# Designing a minibinder against a GreA/GreB family elongation factor

How does a small protein hold on to a surface that is oily in the middle and polar around the rim? That was the problem posed by this GreA/GreB family elongation factor from an unclassified Halomonas. Its site combined a loop bearing phenylalanine and proline, a short stretch of alanines, and flanking serines and glutamates.

Target sequence: MEKIEELAAGAGGDPSVASIDRMIRIVDLSTGERRTYTLTEPGKANPRRGLVSIFSPLGAALLSSKVGEVVKVVMMGFEKEVRIIEVQ

Starting binder, 66 residues: QSARERQRRRNFAQALENAQREARTASPGRRRQILRSLEERAVRLYPGYRGKPEPLRRALENTLDQ

A model of the two together, with the target as the first chain:
């Protein structure tokens, strides 16, 4: 069935690009820590389960990024650089 | 121009972070101004929200409350 986020994100068909309902694996370039998120519509967000809203700063920064790309995010007042290492 | 679209989304991500930080101490009037600005940006980036002002505002309010 049609969803509002699918309509909004429909321009991204590239499998290497972070898009809604995709699992995104990143590495924090300063610490080497790896994390996995799933980008979701806002109503499905659940940070404890790694479900991150496309309207959160982190989710918005990751959306439309490509595997290999370094993305600057600001979390809790600190800038971090992360690399997209996998999109599923 | 996919590079331009990615940059616009990153700019929106920065705007969301700035808005969250400012909203913690903003007056109710300033908070409404912040939300209106974010709504305008969001509709430009995510056309599926055109004609859906209440879900859009609710989603952005939820973001500012985090």
């Amino acid at each position: 069935m049609e969803k509002i986020e699918e309509l909004a994100a429909g321009a991204g068909g590239d499998p290497s690009v972070a898009s809604i309902d995709r699992m995104i694996r990143i590495v924090d370039l300063s610490t080497g820590e790896r994390r996995t998120y799933t980008l979701t519509e806002p109503g499905k967000a659940n940070p404890r389960r790694g479900l991150v809203s496309i309207f959160s700063p982190l989710g918005a920064a990751l959306l439309s990024s490509k595997v290999g790309e370094v993305v600057k995010v600001v979390m809790m007042g600190f800038e971090k650089e992360v690399r997209i290492i996998e999109v599923q | 121009q996919s590079a331009r679209e990615r940059q616009r989304r990153r700019n929106f991500a920065q705007a969301l972070e700035n808005a969250q930080r400012e909203a913690r101490t903003a007056s109710p009037g300033r908070r409404r101004q912040i939300l209106r600005s974010l709504e305008e940006r969001a509709v430009r980036l995510y056309p599926g929200y055109r004609g859906k002002p209440e879900p859009l505002r609710r989603a952005l309010e939820n973001t500012l409350d985090q």

Structures and outcomes alike were computed, so everything said here about binding is a prediction and not a measurement.

In the starting model, the binder's first helix ran past the target's P57, A60, A61 and S64, while a loop and the third and fourth helices gathered around target F55. In each trial, a script made swaps in the parent, meaning the best binder up to that point, and the variant was compared with it.

## 1. A13Q and Y46F

The variant with A13Q and Y46F underperformed the starting design in silico. Binder A13, on the first helix, had rested against target A60 and A61, and loop residue Y46 against target F55 and L63. Afterwards the binder could not be placed reliably. Glutamine may have been too large for an alanine's space, but this trial could not separate the swaps. The parent stayed.

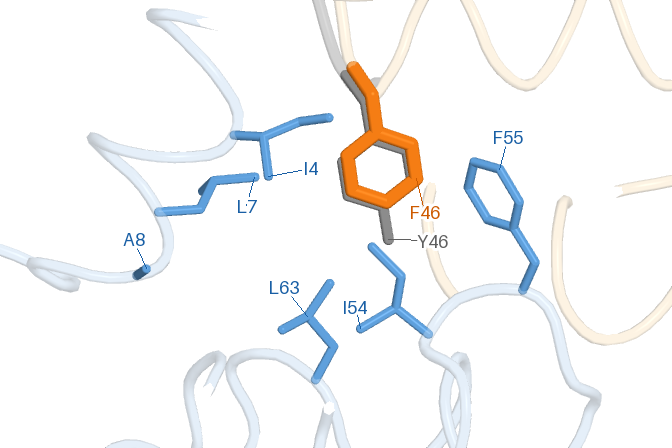
Y46F near target I54, F55 and L63, with the old side chain gray, the new one orange and target residues blue. Here and below, any dashes link polar atoms that lie close in one sampled model; some don't hold up in repeat predictions, and the text doesn't count them.

## 2. E17D and Y46L

Pairing E17D with Y46L came out far behind in the prediction, and both were dropped. E17, on the first helix, had reached target P57 and V74; aspartate kept its charge but shortened its reach. Leucine removed the ring that had met target F55 and L63. Either loss could explain why no dependable complex emerged.

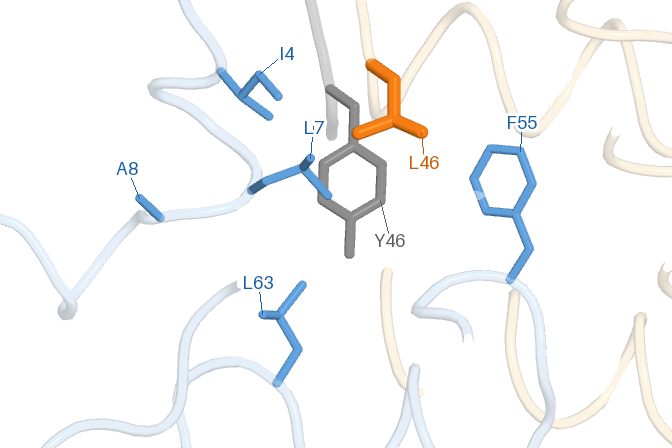
Y46L beside target F55 and L63.

## 3. R10K and T63S

R10K with T63S underperformed in silico, leaving the parent in place. On the first helix, R10 had formed a salt bridge with target E69, whereas lysine found no lasting partner. On the fourth, serine preserved T63's hydrogen bond to the backbone of target F55 and also lay against that residue.

The binder shifted, its L16 gaining target S56 and its R6 losing target S64. Positive charge alone was perhaps no substitute for arginine's reach and broad hydrogen-bonding tip.

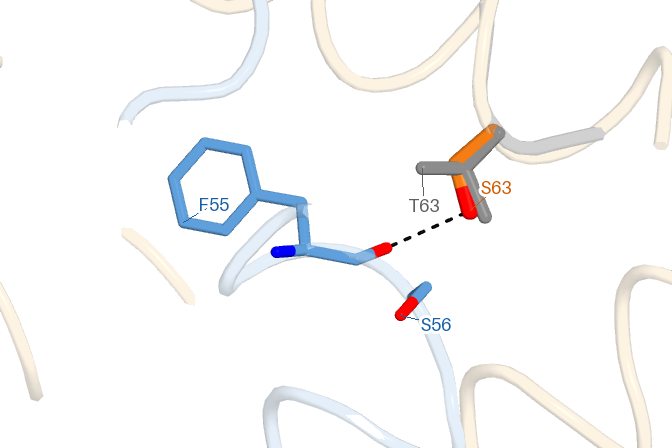
T63S beside target F55 and S56.

## 4. Y46F and G51K

With Y46F and G51K, the design came out ahead in the prediction and became the parent. Phenylalanine kept the tyrosine's contacts with target F55 and L63 and added I54, while binder L16 picked up target S56. Shedding a hydroxyl plausibly suited this oily patch.

Position 51, in the third helix, had no regular target partner before or after, though replacing glycine may have steadied the helix. The credit belonged to the pair, but the result did point toward A13Q as the trouble in trial 1.

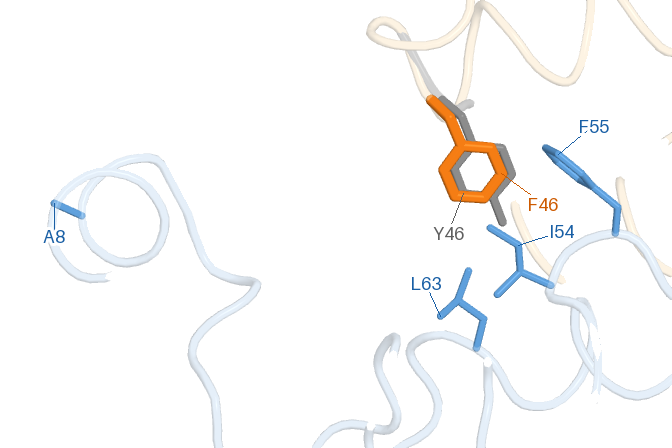
Y46F among target I54, F55 and L63.

## 5. L16Q and T63L

L16Q plus T63L underperformed heavily in silico and was discarded. From the first helix, L16 had covered target F55, S56 and P57, and glutamine brought a polar amide to that largely nonpolar surface. Leucine at 63 lacked the hydroxyl that could bond to the target's F55 backbone. The model no longer settled on a binding arrangement.

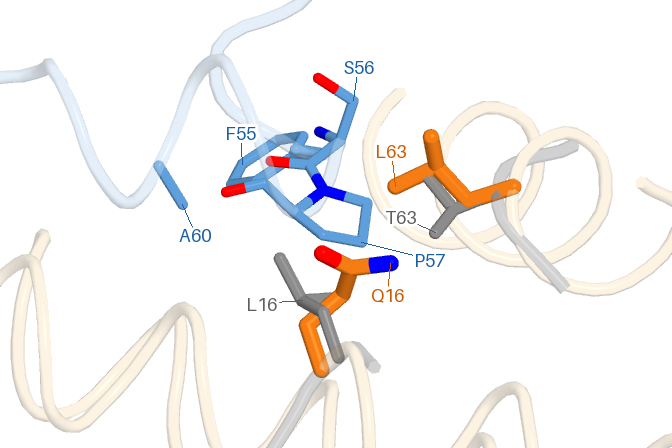
L16Q and T63L near target F55, S56 and P57, overlaid on the parent's pose.

## 6. A13Q and T63S

Combining A13Q and T63S put the variant far behind in the prediction, so the parent stood. With its placement uncertain, neither A13's old fit against target A60 and A61 nor the hydrogen bond from position 63 could be confirmed. Serine had managed that bond in trial 3, making crowding by glutamine the likelier problem.

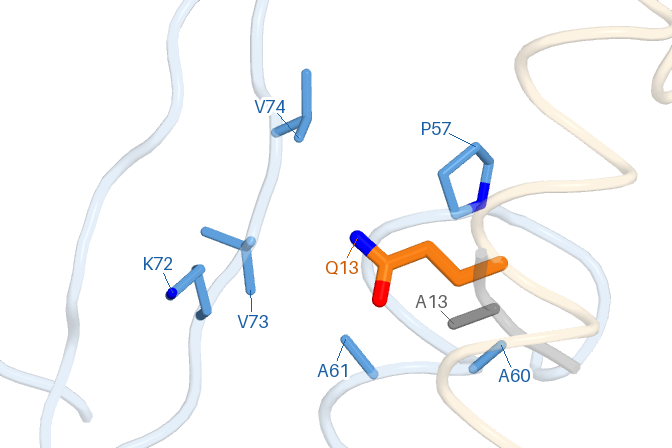
A13Q near target P57, A60 and A61.

## 7. Y49H and L60D

The swaps Y49H and L60D underperformed by a wide margin in silico and were not kept. Y49 in the third helix and L60 in the fourth had both touched target F55. Histidine offered a smaller, more polar ring, and aspartate put charge where a hydrocarbon had been. The binder's position became doubtful, probably because the pocket for that phenylalanine was spoiled.

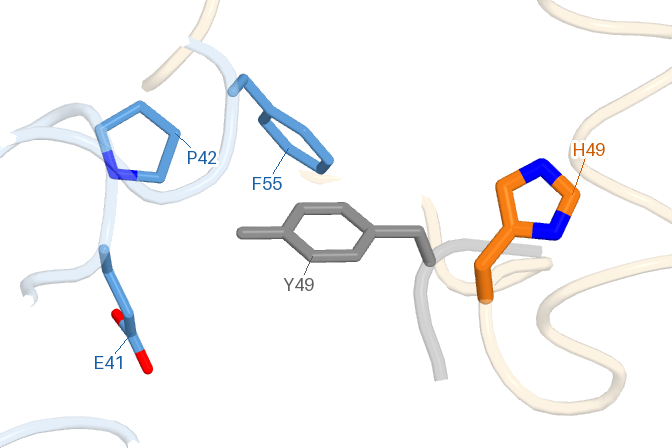
Y49H near target E41, P42 and F55, overlaid on the parent's pose.

## 8. F12I and A13I

F12I together with A13I came out far behind the parent, which was retained, and the prediction gave no trustworthy complex. These first-helix neighbors had met target F55 and the A60–A61 pair, respectively. Although both stayed hydrophobic, one lost a flat ring and the other gained branched bulk, suggesting that shape mattered as well as oiliness.

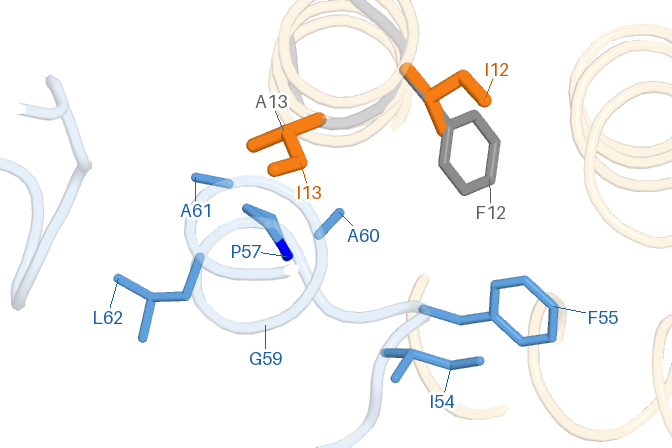
F12I and A13I near target F55, A60 and A61, overlaid on the parent's pose.

## 9. R10N and L60F

In silico, R10N with L60F underperformed badly, and neither went forward. Short, neutral asparagine could not reproduce R10's salt bridge to target E69, and phenylalanine may have crowded the space L60 had filled beside target F55. Without a credible docked structure, the blame could not be divided.

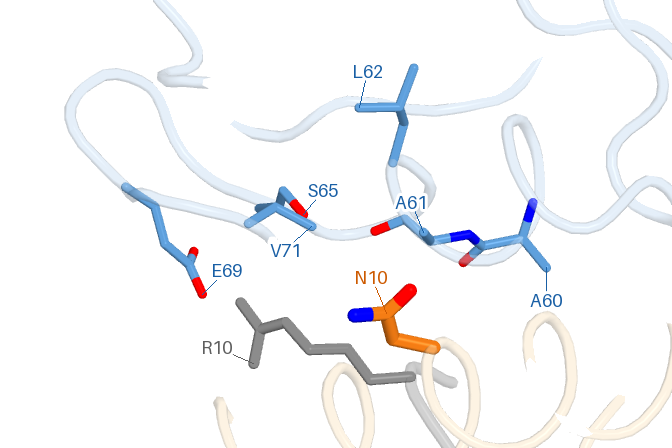
R10N near target S65, E69 and V71, overlaid on the parent's pose.

## 10. E17F and A59T

The prediction placed E17F with A59T behind the parent, which stayed. Phenylalanine touched target P57 and V74 just as glutamate had, and threonine in the fourth helix kept alanine's contacts with target P42 and F55. The larger side chains won no new partners, and the contacts did not explain the decline.

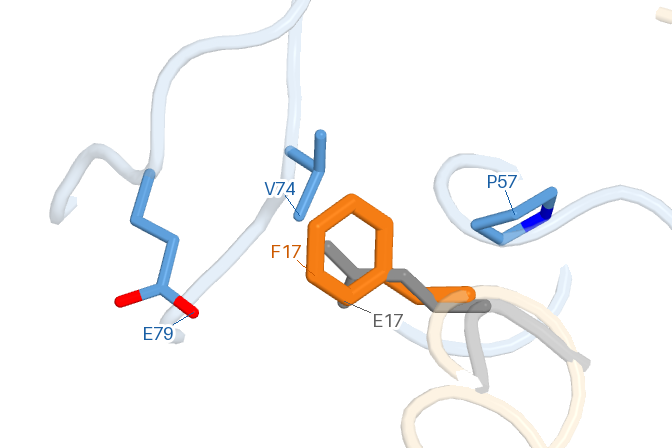
E17F near target P57, V74 and E79.

## 11. F46M and Y49H

F46M and Y49H together underperformed sharply in silico and were set aside. Flexible methionine replaced the ring lying against target I54, F55 and L63, while histidine again replaced the tyrosine beside target F55. No clear binding mode remained, perhaps because two walls of the same pocket changed at once.

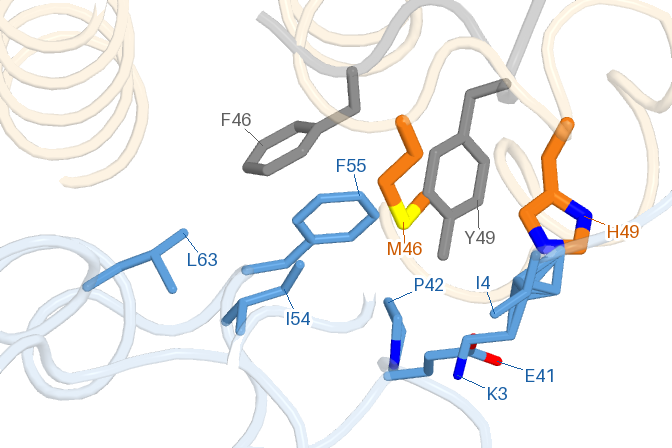
F46M and Y49H around target I54, F55 and L63.

## 12. Y49F and T63S

A design carrying Y49F and T63S came out far behind in the prediction, and the parent held. Y49 had leaned on target F55, and T63 had bonded to its backbone. The swaps removed only a hydroxyl and a methyl group, yet the docking became unreliable. The old contacts offered little explanation, although every variant containing T63S had now lost ground.

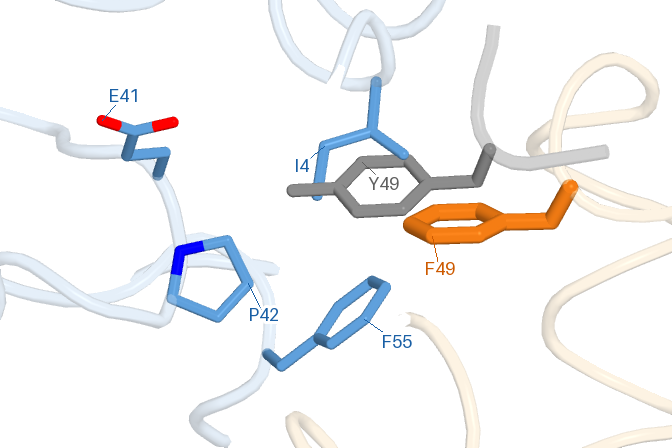
Y49F near target E41, P42 and F55.

## 13. R6W and L16Y

R6W alongside L16Y greatly underperformed in silico, so both were abandoned. In the parent, first-helix R6 touched target S64 and formed a salt bridge with target E69, which tryptophan could not do. Tyrosine may have been too bulky for L16's seat on target F55, S56 and P57. The variant had no well-defined place on the target.

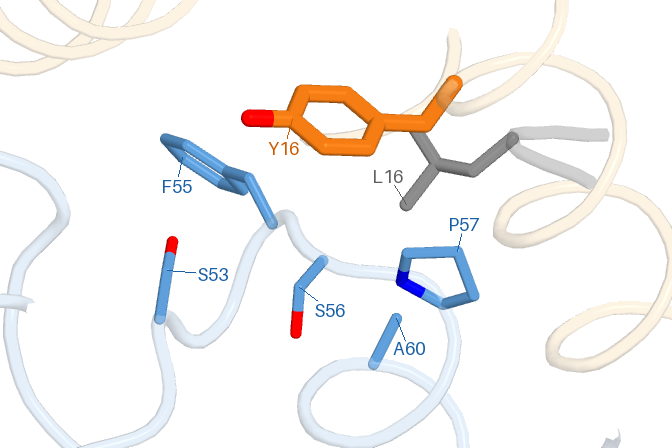
L16Y beside target F55, S56 and P57.

## 14. R10E and L60I

With R10E and L60I, the prediction came out far behind, and the parent was unchanged. Glutamate put a negative charge opposite target E69, likely turning attraction into repulsion. Isoleucine moved the branch point of a side chain that had touched target F55. The resulting complex was too uncertain to show which mattered more.

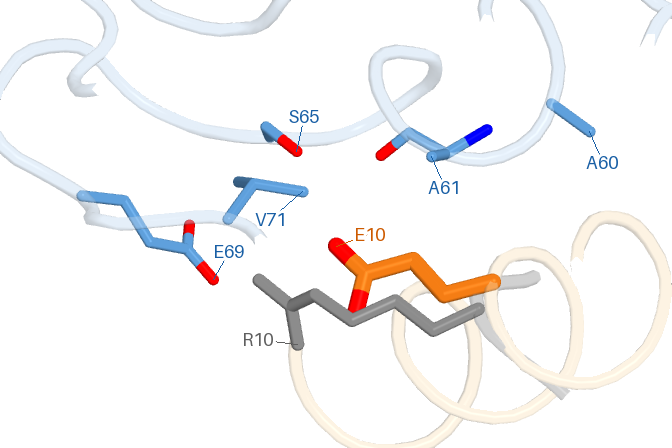
R10E near target S65 and E69, overlaid on the parent's pose.

## 15. R9I and F46L

R9I and F46L jointly underperformed by a large margin in silico and were rejected. On the first helix, R9 had lain along target L63 and S64 and hydrogen-bonded to the serine, a bond isoleucine's side chain could not make. Leucine replaced the ring facing target I54, F55 and L63. As in the earlier trials without an aromatic residue at 46, no convincing complex formed.

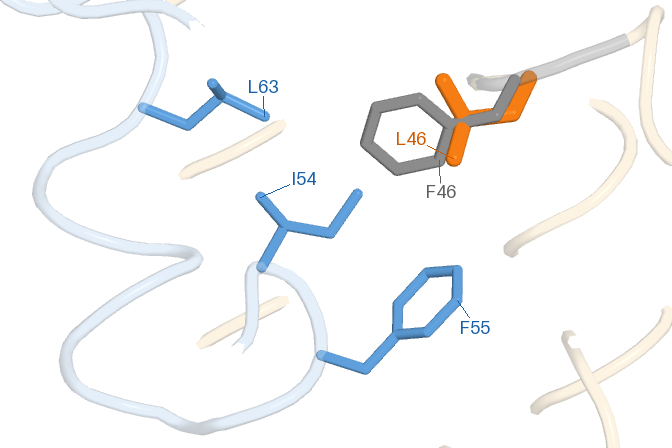
F46L near target I54, F55 and L63, overlaid on the parent's pose.

## 16. R9Y and G48K

R9Y with G48K outperformed the parent in silico and took its place. Tyrosine stayed against target L63 and S64 but gave up arginine's hydrogen bond, which was evidently dispensable here. In the third helix, G48 had lacked a regular partner, and lysine now formed a salt bridge with target E41.

Binder Y49 also gained a hydrogen bond to target E41, and binder R10 reached target V71. The new polar contacts offered a plausible explanation, though neither swap was tested alone.

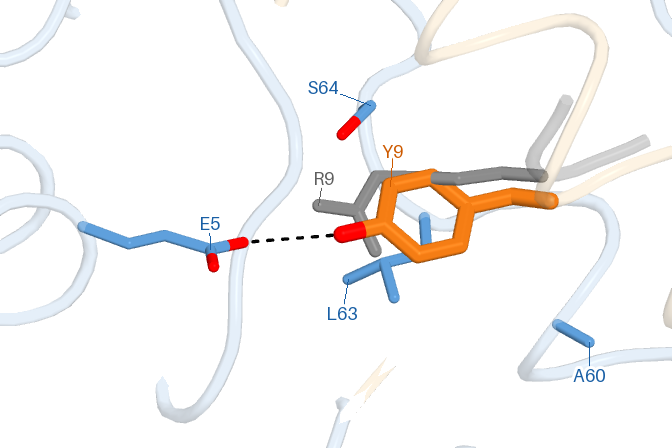
R9Y beside target A60, L63 and S64.

## 17. F12M and Q20K

F12M paired with Q20K came out far behind in the prediction and went no further. Methionine removed an aromatic partner of target F55, and lysine added charge on the first helix where Q20 had touched target P57. The binder's placement was again unresolved, as when F12 lost its ring in trial 8.

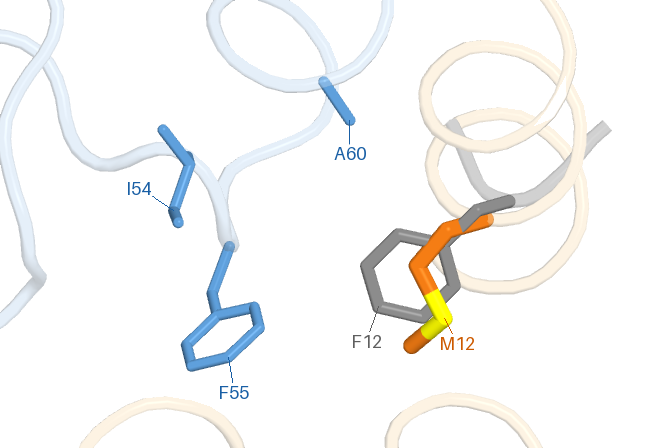
F12M near target I54, F55 and A60, overlaid on the parent's pose.

## 18. L45V and P55A

The L45V and P55A variant came out ahead in the prediction and became the parent. Neither binder position, 45 in the second helix or 55 in the fourth, engaged the target consistently before or after, so contacts did not explain the gain. Replacing proline may have made the fourth helix more regular, or valine may have adjusted the binder's own packing.

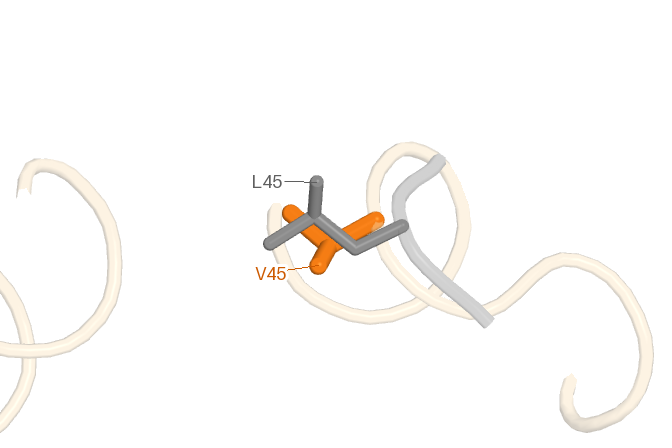
L45V, with no target residue close enough to be drawn.

## 19. Y9I and K52N

Y9I with K52N underperformed severely in silico, and the parent was kept. Isoleucine still touched target L63 and S64, and loop position 52 had no regular target contact with either side chain.

The changes appeared nearby. Binder R10 lost its salt bridge to target E69 and its hydrogen bond to target S65. Binder R6 stopped lying against E69, instead touching target K66 and bonding to the target's S64 backbone. The shorter, branched side chain at 9 may have unsettled these arginines.

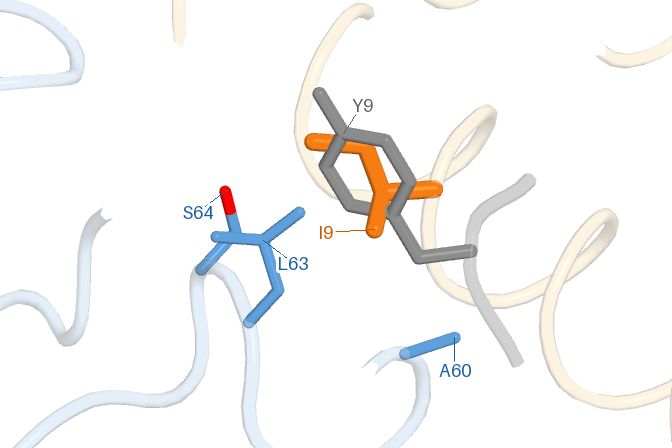
Y9I beside target A60, L63 and S64.

## What this target wants from a binder

The best design came from trial 18 and carried R9Y, L45V, Y46F, G48K, G51K and P55A. It far outperformed the start in silico, with a confidently predicted interface.

Final sequence: QSARERQRYRNFAQALENAQREARTASPGRRRQILRSLEERAVRVFPKYRKKPEALRRALENTLDQ

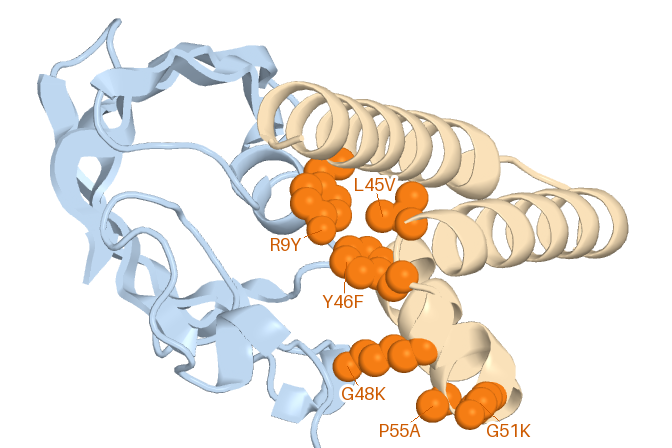
The final complex, with the target pale blue, the binder pale orange and side chains that differ from the start as orange spheres.

Because swaps came in pairs, preferences at single positions remained inferences. Above all, the predictions favored a fitted pocket around target F55: aromatic rings at binder positions 12, 46 and 49, leucines at 16, 56 and 60, alanine at 59, and threonine at 63 to bond with the target backbone. Along the first helix, they favored small A13 against target A60 and A61, E17 and Q20 over target P57, and tyrosine at 9 against target L63 and S64.

At the rim, the models favored partners for the target's glutamates, with binder R6 and R10 facing E69 and binder K48 and Y49 facing E41. The predictions argued against enlarging position 13, replacing R10, removing the rings at 12 or 46, and putting polar or charged side chains in place of the pocket's leucines.